Designing a minibinder for a Tetragenococcus YdhG-like protein

The surface this binder covers on its target, a YdhG-like domain-containing protein from Tetragenococcus, consists mostly of loops. It offers tryptophans to pack against, positively charged lysine and arginine side chains, and exposed backbone for hydrogen bonding.

Target sequence: MQDLKEYIATIENDANKEKFSELIRTIQTEFPQLQLIFKWNQPIFSYKGTFIISFNKTKKHIAVSPEVAGMKKFFKKIEDCGYEQRKSTFTIKWEEPVNYSLLYEIIRFNLDEKKDYPTFWRKAKG

Starting binder, 94 residues: PNLSKQRIIKRAQRSIRKLDRRGTRTNKRAGRKYARIEAYFDRKAAKNKGKLTAKGKRDKKKAVDAAMEVYLKQMHVVGGLIYYNEQLIARARQ

Predicted structure:
């Protein structure tokens, strides 16, 4: 996936670049059933054509997007990790550790809820 | 597939490519808007010893969430239309 390699290469700090690469590899290894795609200038993990989770980055942090339903379900656990929350994303500063146990719970929740889901996105209020 | 099925597939594939480009533009615009919001509130924090007031934190959250609401609606449309076209292709290939 050349577009993903180019995307990761834009991360100037070598430790942050390795952190992001490790994040992607770790999710792929733990969830081999997920399809990693590169769309809309970001890596997205999908399952049978439905969105499960995506990751983006800025100079300050990794942005994790588990859909609004994932944000609502895991609000307290995300807060307990100290991560900043927004409506549809939470952020992990580059200096903060990635809580992989939390990411796995979120991914499993989305996989379970969306196992027969017919569309890419959940409905905004469903 | 026969010629009419091939035309359906070709049209759906063109639509998906256009929708993918639309999604990319939408995502880039949203990213620029988030960056502008972050920069604005970083400047406010800098004027207040690196910290936002309680009002500043609420205002930042409100601005980011409003921008995300617009982005989510736009991406919902893009994703739904891509799915529709993928179903057309699948049906034509039966």
């Amino acid at each position: 996936m050349q577009d993903l390699k180019e995307y990761i290469a834009t991360i100037e700090n070598d430790a942050n670049k390795e952190k992001f690469s490790e994040l992607i590899r770790t999710i792929q290894t733990e969830f081999p059933q997920l399809q990693l795609i590169f769309k809309w200038n970001q890596p997205i993990f999908s399952y049978k054509g439905t969105f499960i989770i995506s990751f983006n980055k800025t100079k300050k942090h990794i942005a994790v997007s588990p859909e609004v339903a994932g944000m609502k379900k895991f609000f307290k656990k995300i807060e307990d990790c100290g991560y900043e929350q927004r409506k549809s994303t939470f952020t992990i500063k580059w200096e903060e550790p990635v809580n992989y146990s939390l990411l796995y719970e979120i991914i499993r929740f989305n996989l379970d809820e969306k196992k027969d889901y017919p569309t890419f996105w959940r409905k905004a209020k469903g | 597939p026969n010629l009419s099925k091939q035309r359906i597939i070709k049209r759906a594939q063109r639509s998906i490519r256009k929708l993918d480009r639309r999604g990319t533009r939408t995502n880039k615009r949203a990213g620029r808007k988030y960056a502008r919001i972050e920069a604005y509130f970083d400047r406010k924090a800098a004027k207040n010893k690196g910290k936002l007031t309680a009002k500043g934190k609420r205002d930042k959250k409100k601005a980011v969430d409003a921008a995300m609401e617009v982005y989510l609606k736009q991406m919902h449309v893009v994703g739904g239309l891509i799915y529709y076209n993928e179903q057309l292709i699948a049906r034509a290939r039966q």

The binder's first helix meets target Lys39, Trp40, Lys60 and Arg86. Its second follows the target's Arg86 to Thr89 loop and reaches Trp40 and the region around Trp121. All structures and binding outcomes here are computed predictions, not measurements. Each round mutates the parent, meaning the best design so far.

1. Does the N27Q variant outperform the starting design at binding? Prediction: Yes, by a wide margin. Binder Asn27 hydrogen-bonds to the backbone of target Trp40, whereas Gln27 rests against that tryptophan and bonds to target Asn41. The extra methylene plausibly supplies both reach and packing surface. N27Q is carried forward.

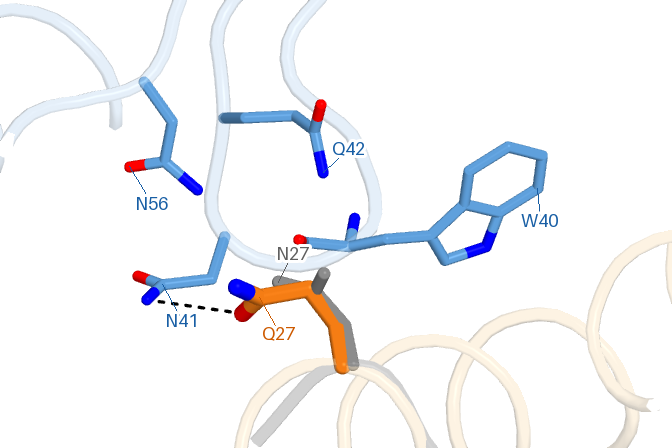
N27Q beside target Trp40, Asn41, Gln42 and Asn56, with the old side chain gray, the new one orange and target residues blue. Throughout, dashed lines are the polar contacts of just the one model drawn; the text follows the consensus of the predictions, so the two can differ.

2. Suppose D20N is present. Does the design become a poorer binder? Prediction: Yes, a much poorer one. Binder Asp20 lies against target Lys39 and forms a salt bridge with it, while the variant has no reliable placement. Asparagine keeps the size but removes the charge, suggesting that this parent depends on the pairing.

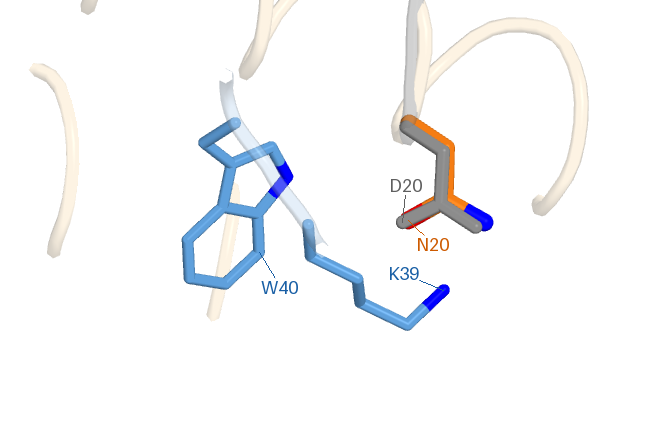
D20N overlaid on the parent's pose, near target Lys39 and Trp40.

3. Assume D20L/G23M/K61H/H76M is introduced. Is binding expected to drop? Prediction: Yes, sharply. In the parent, Asp20 pairs with target Lys39, and His76 contacts target Trp121 and the Arg122 backbone, while binder Gly23 and Lys61 only graze the surface. The variant cannot be docked with confidence. Losing the salt bridge may contribute, but no mutation is isolated.

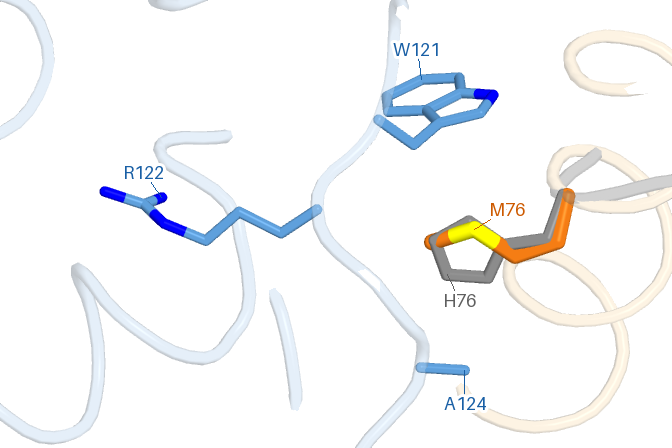
H76M overlaid on the parent's pose, near target Trp121, Arg122 and Ala124.

4. Does D20N/Q27N/M68E/Y83H outperform the parent? Prediction: No, they bind about alike, and the parent stays. Binder Met68 packs against the target's Arg86 to Thr89 loop, where Glu68 adds hydrogen bonds to backbone and hydroxyl groups. Binder Asn20 and Asn27 both bond to target Trp40, and His83 retains the tyrosine's bond to target Pro118. Salt bridges to target Lys39 and Arg86 disappear, so gains and losses may cancel.

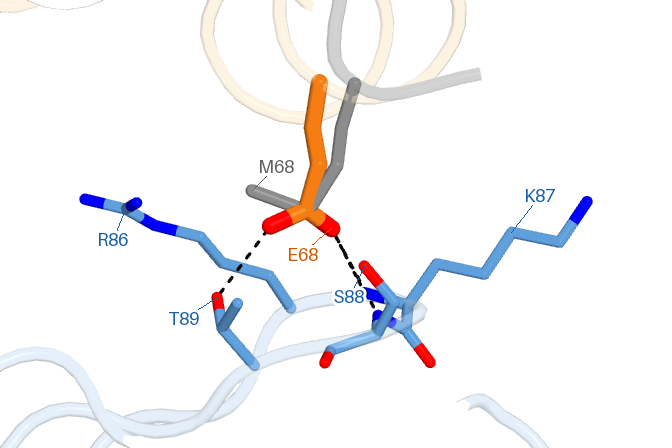
M68E beside target Arg86, Lys87, Ser88 and Thr89.

5. Suppose the parent carries G23Y/D65E/M75Q/Y83Q. Is it a poorer binder? Prediction: Yes, far poorer, with no dependable bound structure. Binder Asp65 normally bonds to the backbone of target Lys87, Met75 leans on target Trp40, and Tyr83 covers target Pro118 and Thr119. The glutamines may weaken that packing, or the new tyrosine may crowd Trp40, but the effects cannot be separated.

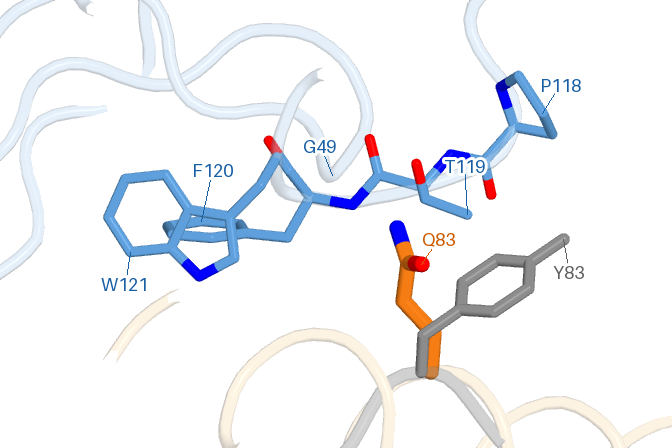
Y83Q overlaid on the parent's pose, near target Pro118, Thr119, Phe120 and Trp121.

6. Assume L72E is introduced. Is binding predicted to drop? Prediction: Yes, it drops. Binder Leu72 packs against target Ser88. Glu72 hydrogen-bonds to it instead, and binder Glu69 loses its packing against target Lys87. The new bond probably fails to repay the lost nonpolar contact and the cost of drawing a carboxylate out of water.

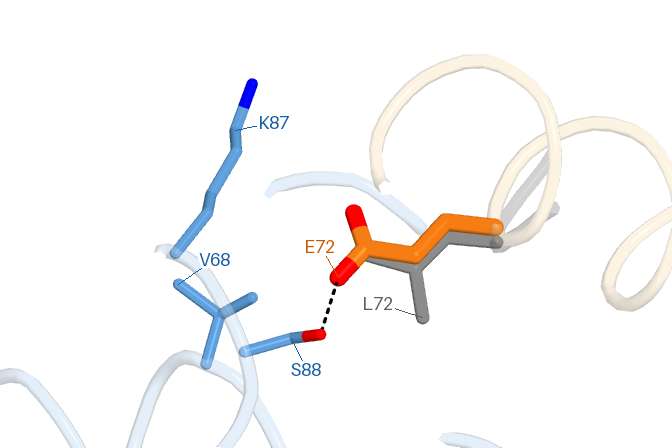
L72E beside target Val68, Lys87 and Ser88.

7. Does K28Y/D42T/Y83A bind better than the parent? Prediction: No, far worse. In the parent, Lys28 touches target Asn41, Asp42 pairs with target Lys60, and Tyr83 holds target Pro118 and Thr119. No trustworthy complex emerges for the variant. Removing a charge pair and an aromatic ring together may cost too much, though neither is tested alone.

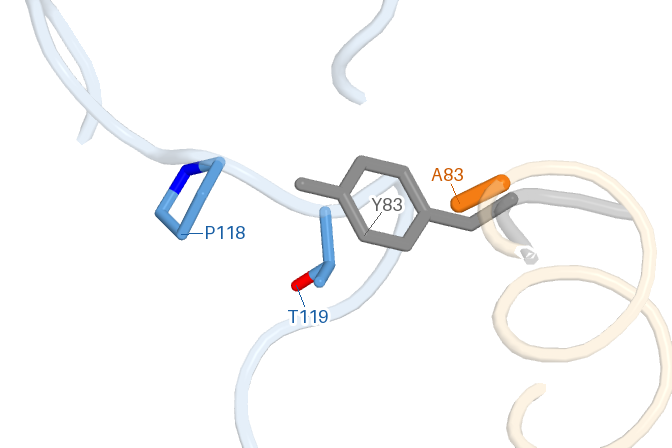
Y83A overlaid on the parent's pose, near target Pro118 and Thr119.

8. Suppose D20N/V64L/M68E is present. Does the binder become poorer? Prediction: No, better, and it becomes the parent. Where binder Met68 only packs, Glu68 hydrogen-bonds to the backbone of target Lys87 and Ser88 and to the Ser88 and Thr89 side chains. Binder Leu64, like the valine, sits against target Arg86, while Asn20 trades target Lys39 for a bond to Trp40. A carboxylate suits a loop rich in hydrogen-bond donors. Both variants that tolerate D20N contain Glu68, which suggests compensation without proving it.

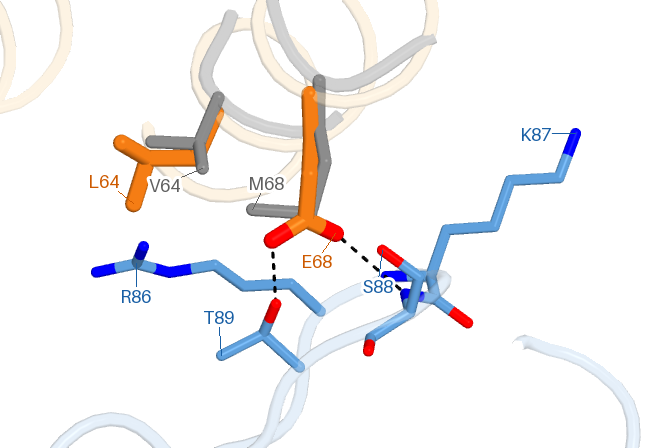
M68E and V64L beside target Arg86, Lys87, Ser88 and Thr89.

9. Assume G31M is introduced. Is binding expected to fall? Prediction: No, it stays about level. Binder Gly31 has no lasting target contact, and Met31 merely brushes target Asn56, Lys57 and Thr58. This polar patch apparently offers methionine little, and the glycine stays.

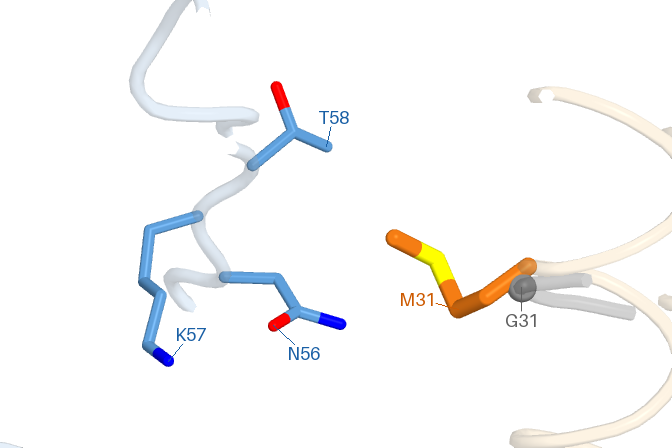
G31M beside target Asn56, Lys57 and Thr58.

10. Does H76Y outperform the parent at binding? Prediction: No, they perform alike. Binder His76 contacts target Trp121 and Ala124, whereas Tyr76 keeps only Trp121. Either ring seems adequate against the tryptophan, and the parent is unchanged.

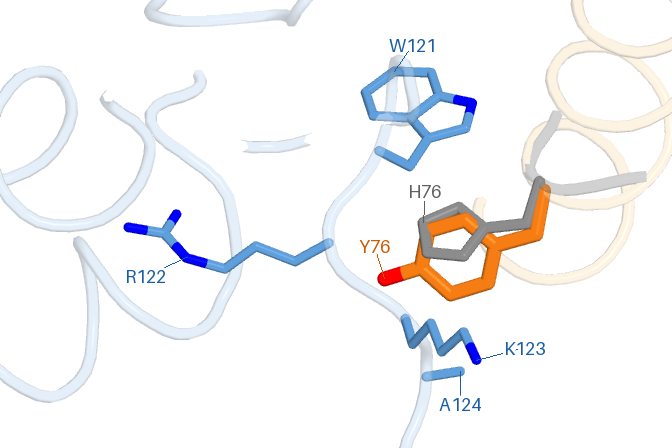
H76Y beside target Trp121, Arg122, Lys123 and Ala124.

11. Suppose Q27K/L64R/E68D is present. Is the result a poorer binder? Prediction: Yes, much poorer, and its position on the target is uncertain. The parent's Gln27 engages target Trp40 and Asn41, its Leu64 meets target Arg86, and its Glu68 bonds along the adjoining loop. Added positive charges may be repelled by this basic surface, and aspartate may be too short for the loop.

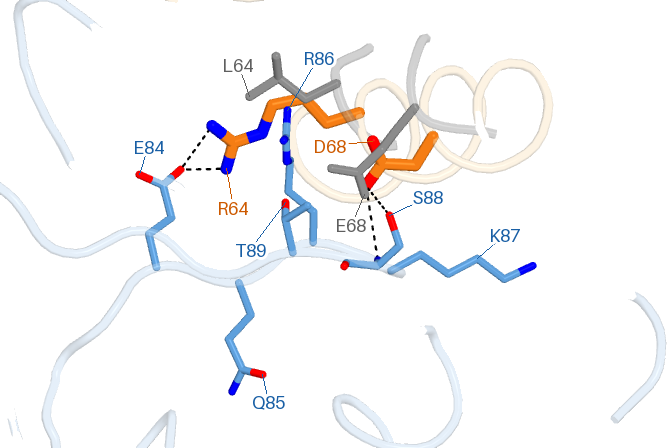
E68D and L64R overlaid on the parent's pose, along target Glu84 to Thr89.

12. Assume E38W/L64Y/Y71E/M75K is introduced. Is binding predicted to drop? Prediction: Yes, steeply. Binder Trp38 contacts target Thr58 and His61, giving up glutamate's salt bridge to Arg86. Binder Glu71 loses tyrosine's faint contact with target Gln42, and Gln27 loses its bond to target Asn41. Binder Tyr64 still meets target Arg86, and Lys75 lies against target Trp40 and Trp121. The lost polar bonds and a charge replacing methionine are both plausible causes.

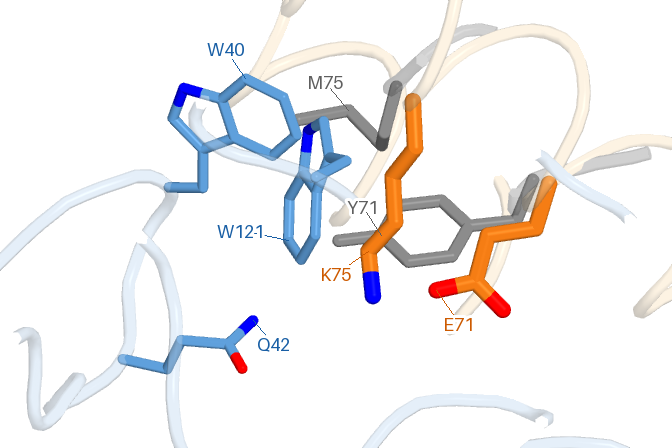
M75K and Y71E beside target Trp40, Gln42 and Trp121.

13. Does K60R/L64F/H76Y/G79A outperform the parent? Prediction: Yes, it binds better, and all four mutations are kept. Binder Lys60 hardly reaches target Glu84, but Arg60 forms a salt bridge with it, despite the like charge of nearby target Arg86. Binder Phe64 takes over leucine's contact with Arg86, and Ala79 joins Tyr76 against target Trp121, which glycine only skims. Binder Glu38 gains a bridge to target Lys60, while binder Met75 and Tyr83 lose hydrogen bonds. H76Y alone is neutral in round 10, so the gain probably involves the other mutations.

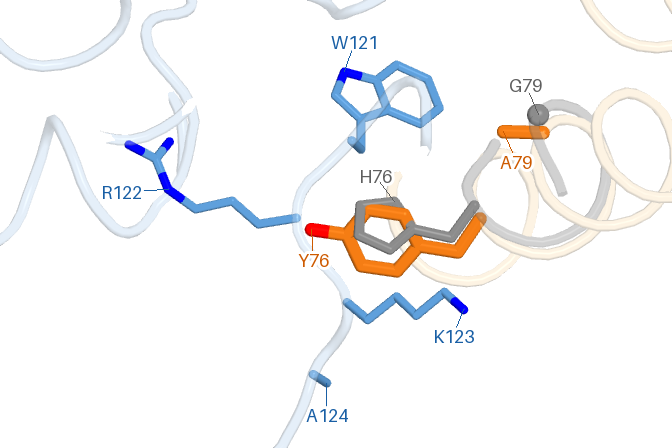
H76Y and G79A beside target Trp121, Arg122, Lys123 and Ala124.

14. Suppose R60Y is present. Does the design become a poorer binder? Prediction: Yes, a poorer one. Binder Tyr60 hydrogen-bonds to target Arg86 but cannot replace arginine's salt bridge with target Glu84. Binder Glu68 gains a bridge to Arg86 while losing backbone bonds to target Lys87 and Thr89. The original charge pair and loop bonds appear more valuable than their replacements.

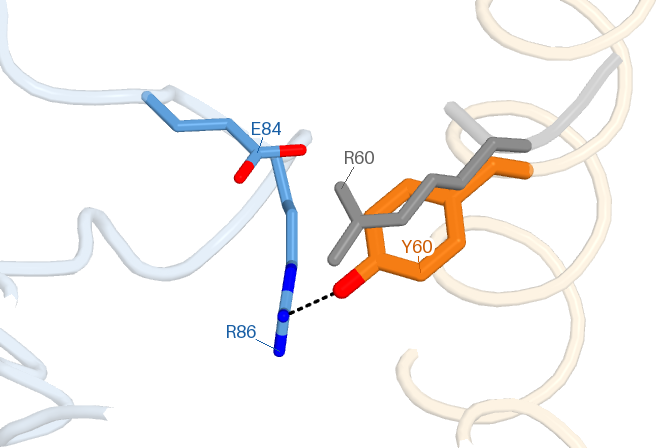
R60Y beside target Glu84 and Arg86.

15. Assume R60H/L72P/I82A is introduced. Is binding expected to weaken? Prediction: Yes, greatly. Binder His60 and Pro72 scarcely reach target Glu84 and Ser88, which their predecessors engage, and Ala82 loses isoleucine's light touch on target Trp40. Hydrogen bonds to target Asn41 and Lys87 also vanish, despite gains around binder Ala79 and Tyr83. Proline may distort the helix, compounding the lost salt bridge.

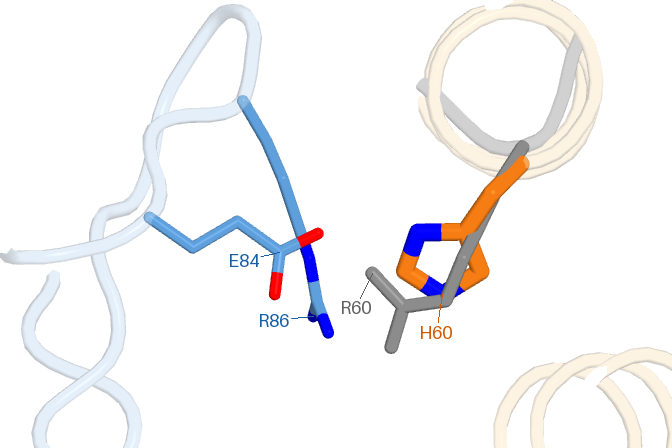
R60H beside target Glu84 and Arg86.

16. Does T24I/E38Q/D42G outperform the parent at binding? Prediction: No, it falls far short. Binder Ile24 packs against target Trp40 more fully than threonine does, but Gln38 and Gly42 give up the acids' salt bridges to target Lys60 and Arg86. Binder Glu68 and Leu72 also lose loop contacts. Removing negative charge opposite this basic patch is a likely cause.

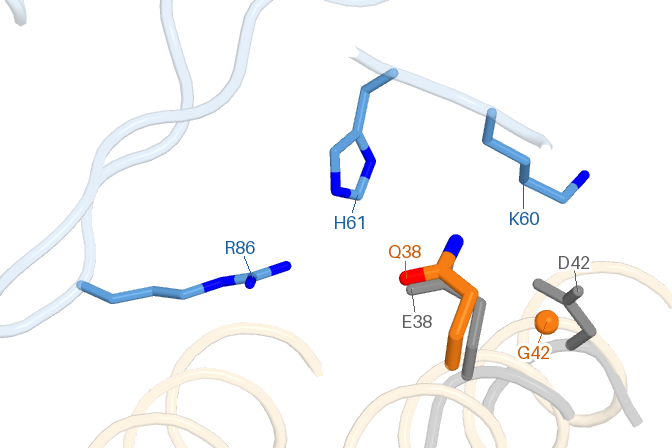
E38Q and D42G beside target Lys60, His61 and Arg86.

The best design comes from round 13. It carries D20N/N27Q/K60R/V64F/M68E/H76Y/G79A and is predicted to bind far better than the start, with a confidently modelled interface.

Final sequence: PNLSKQRIIKRAQRSIRKLNRRGTRTQKRAGRKYARIEAYFDRKAAKNKGKLTAKGKRDRKKAFDAAEEVYLKQMYVVAGLIYYNEQLIARARQ

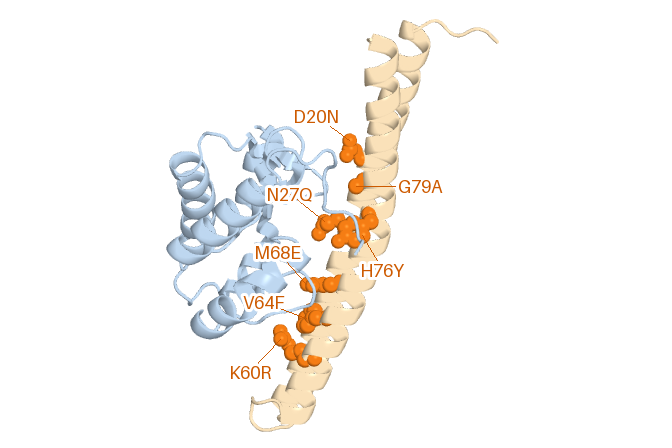
The final complex, with the target pale blue, the binder pale orange and side chains that differ from the start as orange spheres.

The predictions favor a binder with acids at positions 38 and 42 facing the target's Lys60 and Arg86 patch, glutamate at 68 bonding to the target's Lys87 to Thr89 loop, and arginine at 60 pairing with target Glu84. Glutamine at binder position 27, against target Trp40 and Asn41, gives the clearest individual gain. For packing, they favor binder Phe64 on target Arg86, Leu72 on target Ser88, Tyr83 on target Thr119, and Met75, Ala79 and a ring at 76 around target Trp121, although most of these are tested only in combination. They disfavor stripping the binder's acids, placing glutamate or proline at 72, and neutralizing Asp20 without compensating changes. Combinations that put positive charge at 27, 64 or 75 also fare poorly.